# Substitutions in a 94-residue minibinder against a WbqC family protein

A single glutamate stands out on the target surface considered here: it is the only acidic side chain at the heart of the site, set among a proline-rich loop, a phenylalanine, a histidine and an arginine. The target is a WbqC family protein from Tunicatimonas, and the sequence shown may be one domain of it.

Target sequence: MDTIALVESYYLPCLAYFASIRSSTKILLDNSETYIKQSYRNRCYILGANKIQPLSVPVHRGSGKVCTKDVRVAYGNRWQNNHWRSIASAYGKTPFFAHFADEFHDILFHQHKYLIDLNVDLLSKCLELLQWKHTIHFCQDNDTFIEKKPINDYRGQIQISETKFKNYQFQPIQYMQAFGKDFAPNLSIIDLLFCEGPRADYIIQHSLIQR

Starting binder sequence: MSKSEKYVKIAREMKRALEKNEKLVKEFYEFLKDLVESNEELKEEFEDLEEELDPKQFVIYVIFKLAQEAMNGLLEDVFKEIVKVFNEIKKEVE

A model of the two together, with the target as the first chain:
Amino acid sequence: MDTIALVESYYLPCLAYFASIRSSTKILLDNSETYIKQSYRNRCYILGANKIQPLSVPVHRGSGKVCTKDVRVAYGNRWQNNHWRSIASAYGKTPFFAHFADEFHDILFHQHKYLIDLNVDLLSKCLELLQWKHTIHFCQDNDTFIEKKPINDYRGQIQISETKFKNYQFQPIQYMQAFGKDFAPNLSIIDLLFCEGPRADYIIQHSLIQR
Amino acid sequence: MSKSEKYVKIAREMKRALEKNEKLVKEFYEFLKDLVESNEELKEEFEDLEEELDPKQFVIYVIFKLAQEAMNGLLEDVFKEIVKVFNEIKKEVE
């Protein structure tokens, strides 16, 4: 069925995000929401040698409420180099790092003015590498195309806090990771892409196993 | 050039060639299927992937997994053989 998935704009989103949108044909990003600090909007998690490691994109601190579409990336520190060094350290020995690395590097080192543009470019790349055909649209820009299609609203379901996480259909299956004795579920999609490569879609599909 | 850099470079070059030539994908896929079926170690590792992956995905998966193993000193002769056959097929289809 040709459906629309309504979601937030997240930085290198976790597996649950992709599992939620997999069955839709279109992604509708809520760019008019109020930005929430210290959330998946500017943060993802990867598996480093010693721990699960957050990667947070610095943004300009505004006062008061700001729409996510208006949040600007801050370049006062070398976050691009720091993120890439962490990604390369975490995944450099995985089977598919060499297969995908340059594509992510190029996007991460582009000087995006707005956080949403960085997130969309990375999301679009992730969809391409998964070989998914989803198109990406924005709430305020999309009135003409959504009128006759079912909308599945996933907003609020995928959050960093375990107590606020509400996507109960997501049941991660294990795959071989670069580090650790125990499997670390629901990391950034790049953990899956670098570790499993072309099998990534299969892993996502089977991570929604519930009747 | 270190051994690791060499195998990564070869795998990336093979990927670039495969992206440009669907006949190369088809011919090399058939070769890899036969190789996997005839080699018990490869069969154990790769046999169920045909159900999960289309031919291009399968070929890419096998190339990069074997390149990684070769970087670790495992199955180097197998990786060298698939590169040799890849180049032979590439010549024939171009």

The glutamate is E196. Around it lie K93, P95, F96, A98 and H99 on one side, and P198, R199 and Y202 on the other, with Q131 nearby. Structures and outcomes alike are computed: each reported change in binding is a prediction, not a measurement. Every round modifies the incumbent, the best design so far. The model does not place the starting binder reliably on the target, so its contacts are unknown.

## Round 1: Q57N, Q68A

Both substitutions fall on helix 4 of the binder. Q57N shortens a polar side chain, while Q68A replaces another with a small nonpolar one. What either glutamine touches beforehand cannot be said.

The double variant is a better predicted binder than the start and becomes the incumbent. The model now settles on a pose in which binder N57 hydrogen-bonds to the target's Q131 and rests against P198, while binder A68 sits against P95. A small nonpolar residue plausibly suits a proline surface, but the two effects are not separated.

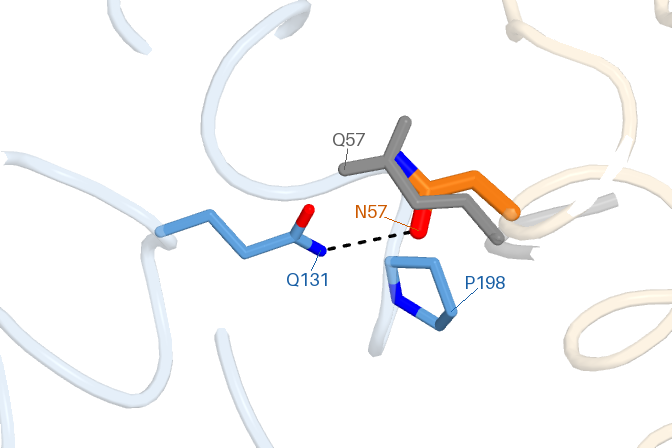
Close-up of Q57N, with target residues Q131 and P198; the old side chain is gray, the new one orange and the target blue. In every panel, a dashed line is a polar contact in that particular model; some don't hold up in repeat predictions, and the text doesn't count them.

## Round 2: F28M, F64G

F28, on helix 2, has no steady contact with the target. F64, on helix 4, lies against the target's F96, A98 and H99, and F64G removes that whole side chain.

The pair ranks better than the incumbent and replaces it. G64 keeps only a slight contact with the target's P95 and F96, but its neighbors gain: binder Y61 reaches E196, K65 forms a salt bridge with E196, and M71 meets K93. In exchange, binder R12 gives up a salt bridge with D102 and a hydrogen bond to the backbone of A98, and K15 loses one to the backbone of H99. Removing the bulky ring may make room for the new contacts.

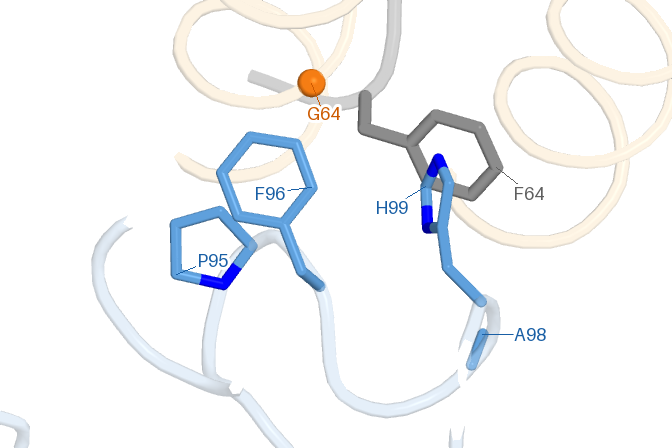
Close-up of F64G, with target residues P95, F96, A98 and H99.

## Round 3: E52Y, I60T

E52, in a binder loop, forms a salt bridge with the target's R199 and packs against Y202. I60, on helix 4, lies against P198. One substitution trades charge for an aromatic ring; the other trades a nonpolar side chain for a smaller, more polar one.

The change is predicted to be neutral, so the incumbent stays. The pose itself shifts: Y52 now meets the target's F96, H99, F100 and P198, and T60 has only a faint contact with P95. New aromatic contacts may offset the lost charge pairing, though the shifted pose makes this hard to judge.

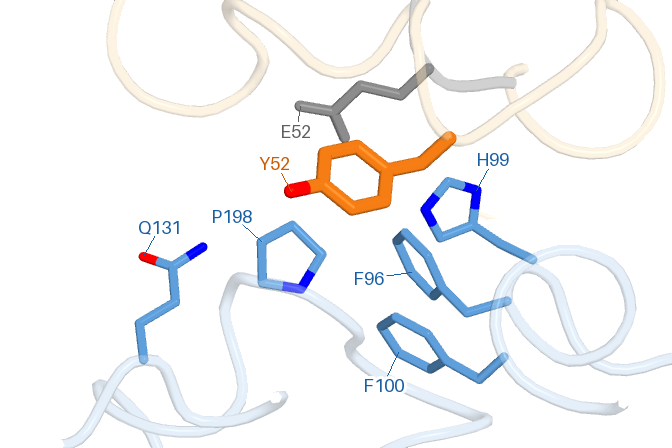
Close-up of E52Y, with the old binder laid onto the new pose and target residues F96, H99, F100, Q131 and P198.

## Round 4: E19D, E50V, G64F, K65M

E19 on helix 1 and E50 in a loop have no steady target contact. G64 lightly meets the target's P95 and F96. Its neighbor K65 packs against P95 and pairs its charge with E196.

This combination is predicted to bind far worse, and the incumbent stands. The model no longer finds a trustworthy placement, so no new contacts can be described. Methionine cannot form the salt bridge to E196, which may contribute, but four substitutions arrive together.

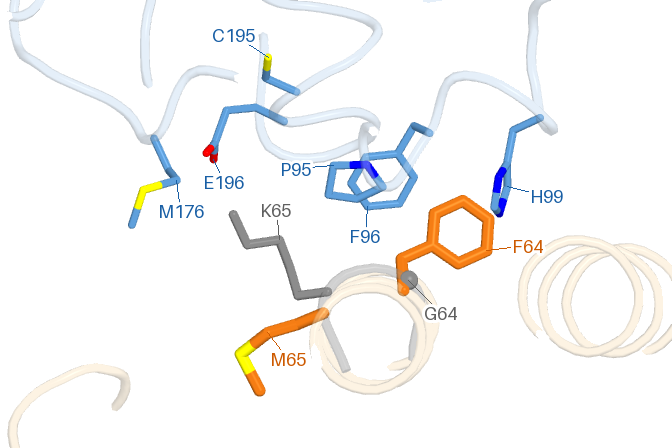
Close-up of K65M and G64F, laid onto the earlier design's pose, with target residues P95, F96, H99, M176, C195 and E196.

## Round 5: L49S, M71L

Binder L49, in a loop, grazes the target's R199. M71, on helix 4, packs against K93. The first substitution makes a nonpolar position polar; the second keeps it nonpolar.

A large predicted loss follows, and the incumbent is retained. The binder has no dependable pose. The modest contacts at these two positions do not explain so steep a fall, nor show which substitution matters more.

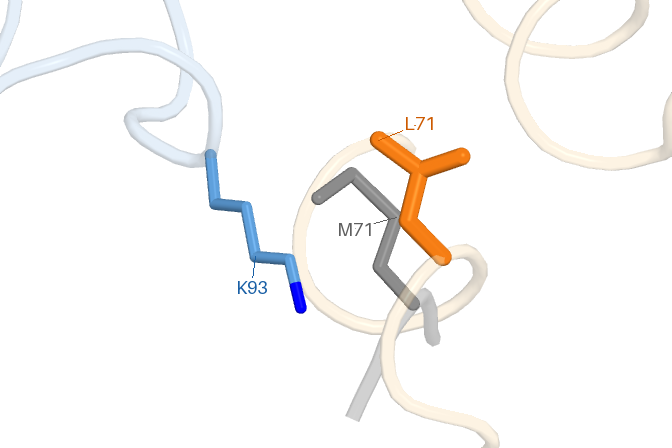
Close-up of M71L, with target residue K93.

## Round 6: R12L, D34K, D54N, K65M

R12, on helix 1, lies against the target's A98. D34 on helix 2 and D54 in a loop make no steady contact. K65 again brings its salt bridge with E196 and its packing on P95.

The variant ranks far worse than the incumbent, which is kept. Its placement is unreliable, so the new side chains have no contacts to report. Loss of the positive charge opposite E196 is again a plausible factor, though not an isolated one.

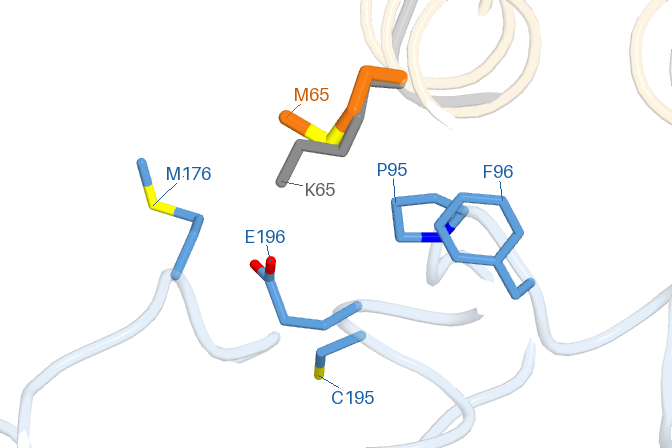
Close-up of K65M, laid onto the earlier design's pose, with target residues P95, F96, M176, C195 and E196.

## Round 7: Y61Q, G64L

Binder Y61, on helix 4, touches the target's F96, E196, P198 and R199, and also hydrogen-bonds to E196. G64, one turn along, makes light contact with P95 and F96. The round removes an aromatic ring and adds a bulky nonpolar side chain.

Together the substitutions are predicted to be strongly deleterious; the incumbent remains. No pose can be trusted for the result. Glutamine is polar but has no ring to cover so broad a patch, which may be part of the cause.

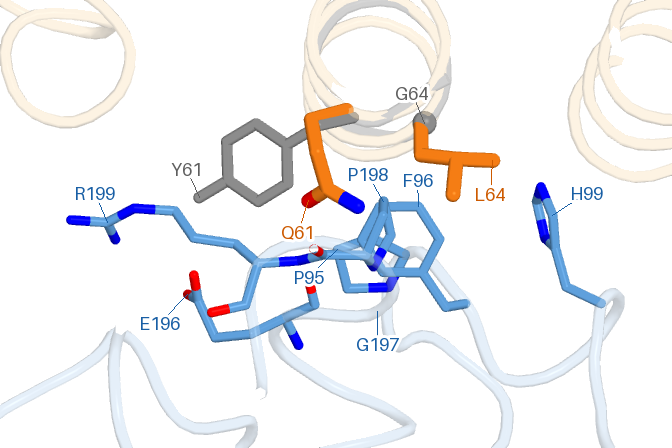
Close-up of Y61Q and G64L, laid onto the earlier design's pose, with target residues P95, F96, H99, E196, G197, P198 and R199.

## Round 8: R12L, E51K, L66I, I89H

R12 packs against the target's A98 from helix 1. E51 (loop), L66 (helix 4) and I89 (helix 5) have no steady contact with the target.

This set is a better predicted binder and becomes the incumbent. L12 now meets both A98 and H99 of the target, while the other three positions still make no steady contact. A nonpolar leucine plausibly suits the alanine, but the contacts cannot exclude a contribution from the other substitutions.

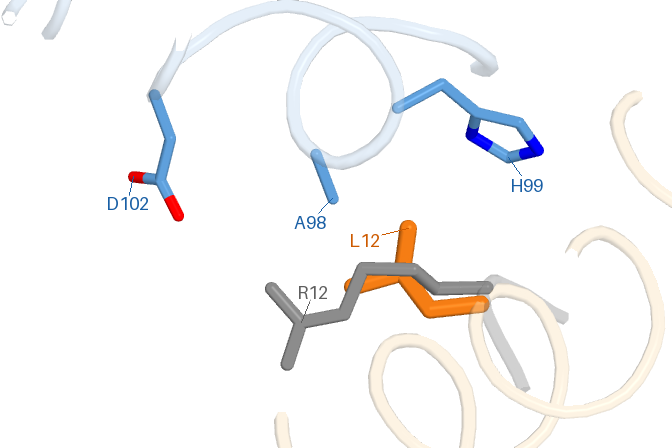
Close-up of R12L, with target residues A98, H99 and D102.

## Round 9: V8L, E52R

V8, on helix 1, lightly touches the target's A98. E52 forms its salt bridge with R199 and packs against Y202. V8L slightly enlarges a nonpolar side chain; E52R reverses a charge.

The predicted loss is large, so the incumbent holds. The model gives no firm placement. An arginine facing the target's R199 would set like charges against each other, a likely but unisolated reason.

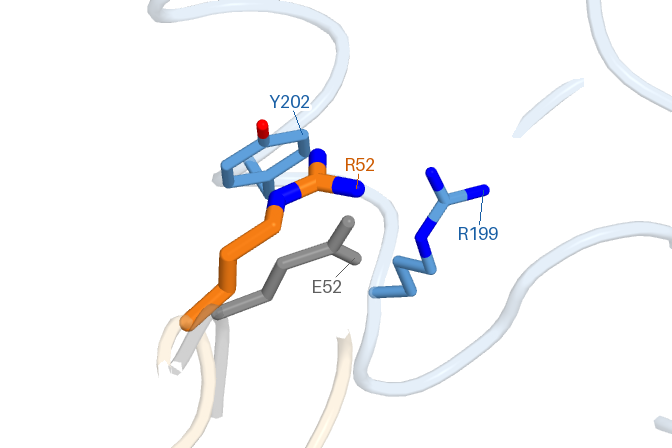
Close-up of E52R, laid onto the earlier design's pose, with target residues R199 and Y202.

## Round 10: V8L, E52R, L53V, Y61K

The Round 9 pair returns with two additions. L53, in the loop, packs against the target's R199, and Y61 brings its hydrogen bond to E196 and its packing on F96, E196, P198 and R199.

The quadruple variant is a far poorer predicted binder, and the incumbent is unchanged. Again there is no reliable pose. Since V8L and E52R already fare this badly as a pair, the round says little about L53V or Y61K.

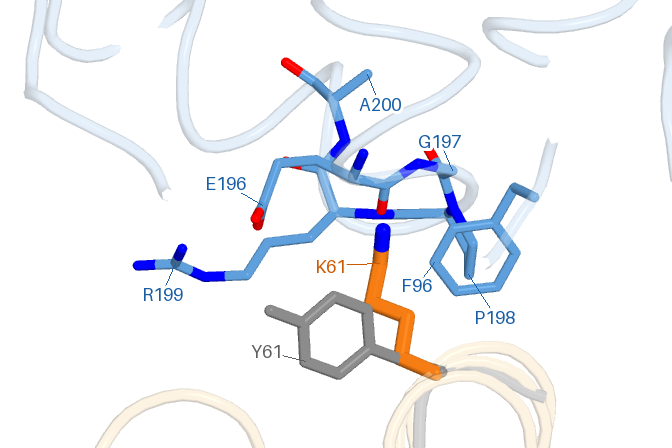
Close-up of Y61K, laid onto the earlier design's pose, with target residues F96, E196, G197, P198, R199 and A200.

## Round 11: L49Y, I60T

L49 makes faint contact with the target's R199, and I60 packs against P198. L49Y adds an aromatic ring, and I60T brings in a smaller, more polar side chain.

The design is predicted to bind far worse than the incumbent, which stays in place. No confident arrangement emerges. I60T also appears in the neutral Round 3, in a different pose, so the contacts leave the cause open.

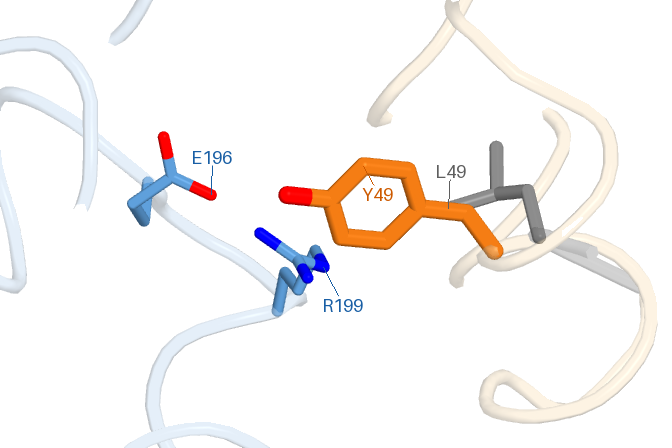
Close-up of L49Y, laid onto the earlier design's pose, with target residues E196 and R199.

## Round 12: E52F, N57H, G64S, A68I

Four contacting positions change. E52 pairs with the target's R199 and packs on Y202; N57 hydrogen-bonds to Q131 and packs on P198; G64 brushes P95 and F96; A68 sits against P95.

The outcome is a large predicted loss, and the incumbent is kept. The model cannot place the variant securely. Phenylalanine cannot pair with R199, which may hurt in this pose, although Round 3 tolerates losing that charge in another.

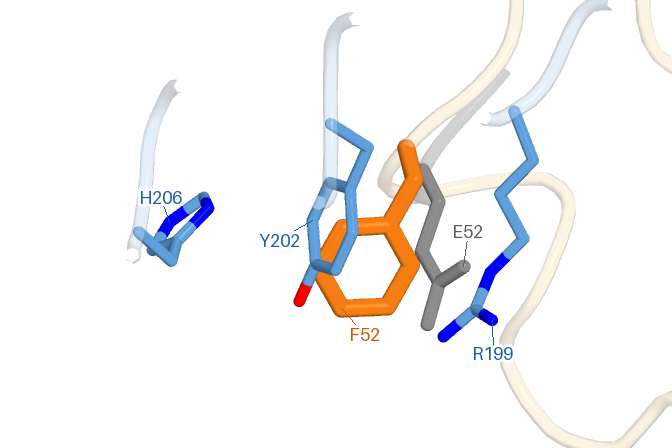
Close-up of E52F, laid onto the earlier design's pose, with target residues R199, Y202 and H206.

## Round 13: E52K, K65I, A68L, M71D

E52 and K65 supply the binder's salt bridges to the target's R199 and E196, respectively; E52 also packs on Y202 and K65 on P95. A68 lies against P95, and M71 against K93.

The variant ranks far worse, leaving the incumbent in place, and its pose is not credible enough to read. Both charge pairings are disrupted at once: lysine would repel R199, and isoleucine cannot answer E196. That is a reasonable inference, not proof.

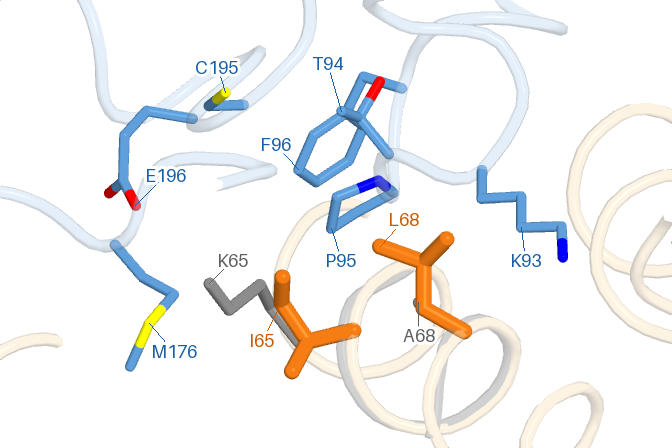
Close-up of K65I and A68L, laid onto the earlier design's pose, with target residues K93, T94, P95, F96, M176, C195 and E196.

## Round 14: L53A, N57K

L53 packs against the target's R199 from the loop. N57, on helix 4, hydrogen-bonds to Q131 and rests on P198. One side chain shrinks; the other becomes longer and positively charged.

This pair is predicted to be highly deleterious, and the incumbent survives. No trustworthy pose is found. Alanine offers less nonpolar surface than leucine, which may weaken the loop's contact, but N57K could matter as much.

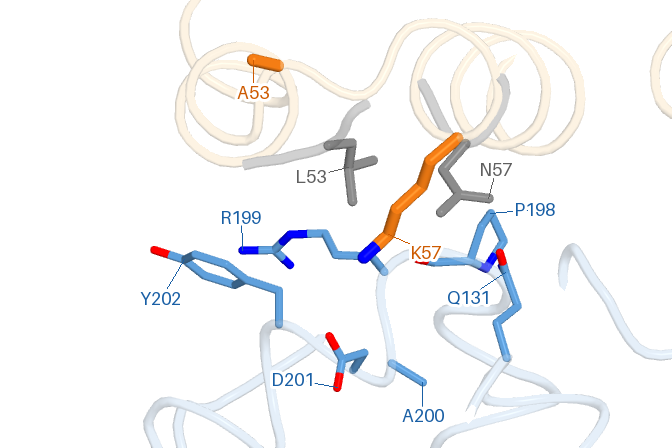
Close-up of N57K and L53A, laid onto the earlier design's pose, with target residues Q131, P198, R199, A200, D201 and Y202.

## Round 15: I10Q, A67M

Neither I10, on helix 1, nor A67, on helix 4, has a steady target contact. I10Q makes its position polar; A67M lengthens a nonpolar side chain.

The round brings a predicted gain, and the variant becomes the incumbent. M67 now lightly touches the target's P95 and H99, while Q10 still has no steady contact. The added nonpolar reach of methionine may help, though the share owed to I10Q is unknown.

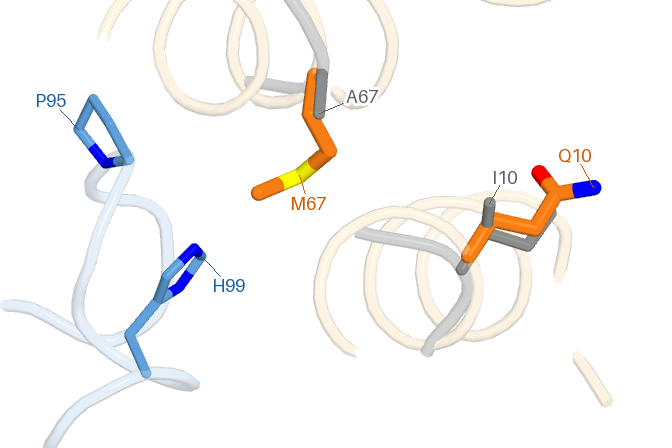
Close-up of A67M and I10Q, with target residues P95 and H99.

## Round 16: L12V, Y61R

L12 packs against the target's A98 and H99. Y61 contacts F96, E196, P198 and R199, with a hydrogen bond to E196. L12V trims a nonpolar side chain, and Y61R exchanges an aromatic ring for a positive charge.

The variant is a far poorer predicted binder, and the incumbent stands. Its pose is uncertain. Arginine could in principle attract E196, yet it lacks tyrosine's ring, a loss shared by every replacement tried at this position.

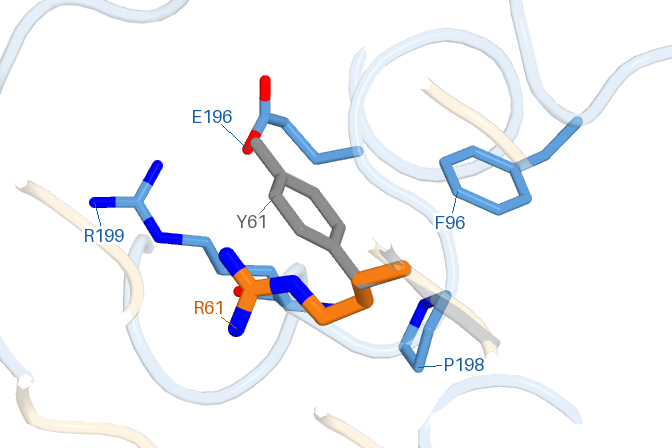
Close-up of Y61R, laid onto the earlier design's pose, with target residues F96, E196, P198 and R199.

## The final design

The overall best is the Round 15 design, predicted to bind far better than the start.

Final binder sequence: MSKSEKYVKQALEMKRALEKNEKLVKEMYEFLKDLVESNEELKEEFEDLEKELDPKNFVIYVIGKIMAEAMNGLLEDVFKEIVKVFNEHKKEVE

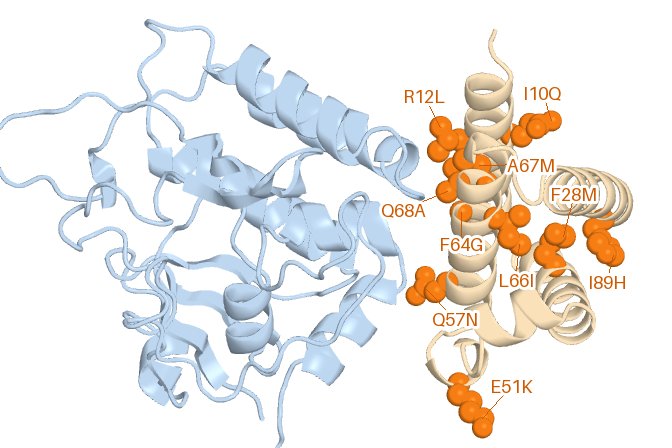
The whole final complex, with the target pale blue, the binder pale orange, and side chains that differ from the start shown as orange spheres.

## What this target wants from a binder

The predictions favor a helix 4 that answers E196 twice: with an aromatic, hydrogen-bonding tyrosine at binder position 61, and with a positive lysine at 65. Every round that replaces either residue fails badly, though always alongside other substitutions.

Near the target's prolines, they favor a compact surface: A68 against P95, I60 against P198, and N57 bridging P198 and Q131. Larger nonpolar residues at 68, and histidine or lysine at 57, appear only in losing combinations. I60T is less clear, with one neutral round and one poor one. Glycine at 64 seems to suit the crowded stretch by P95 and F96; phenylalanine, leucine and even serine there all accompany large losses.

In the loop, a negative E52 facing R199 and a nonpolar L53 beside it are the favored pair. Positive residues at 52 are best avoided, while tyrosine there is tolerated only in a shifted pose. On helix 1, leucine at 12 suits A98 and H99, with K15 also packing on H99.

Because substitutions were always combined, these are predicted preferences, not isolated effects.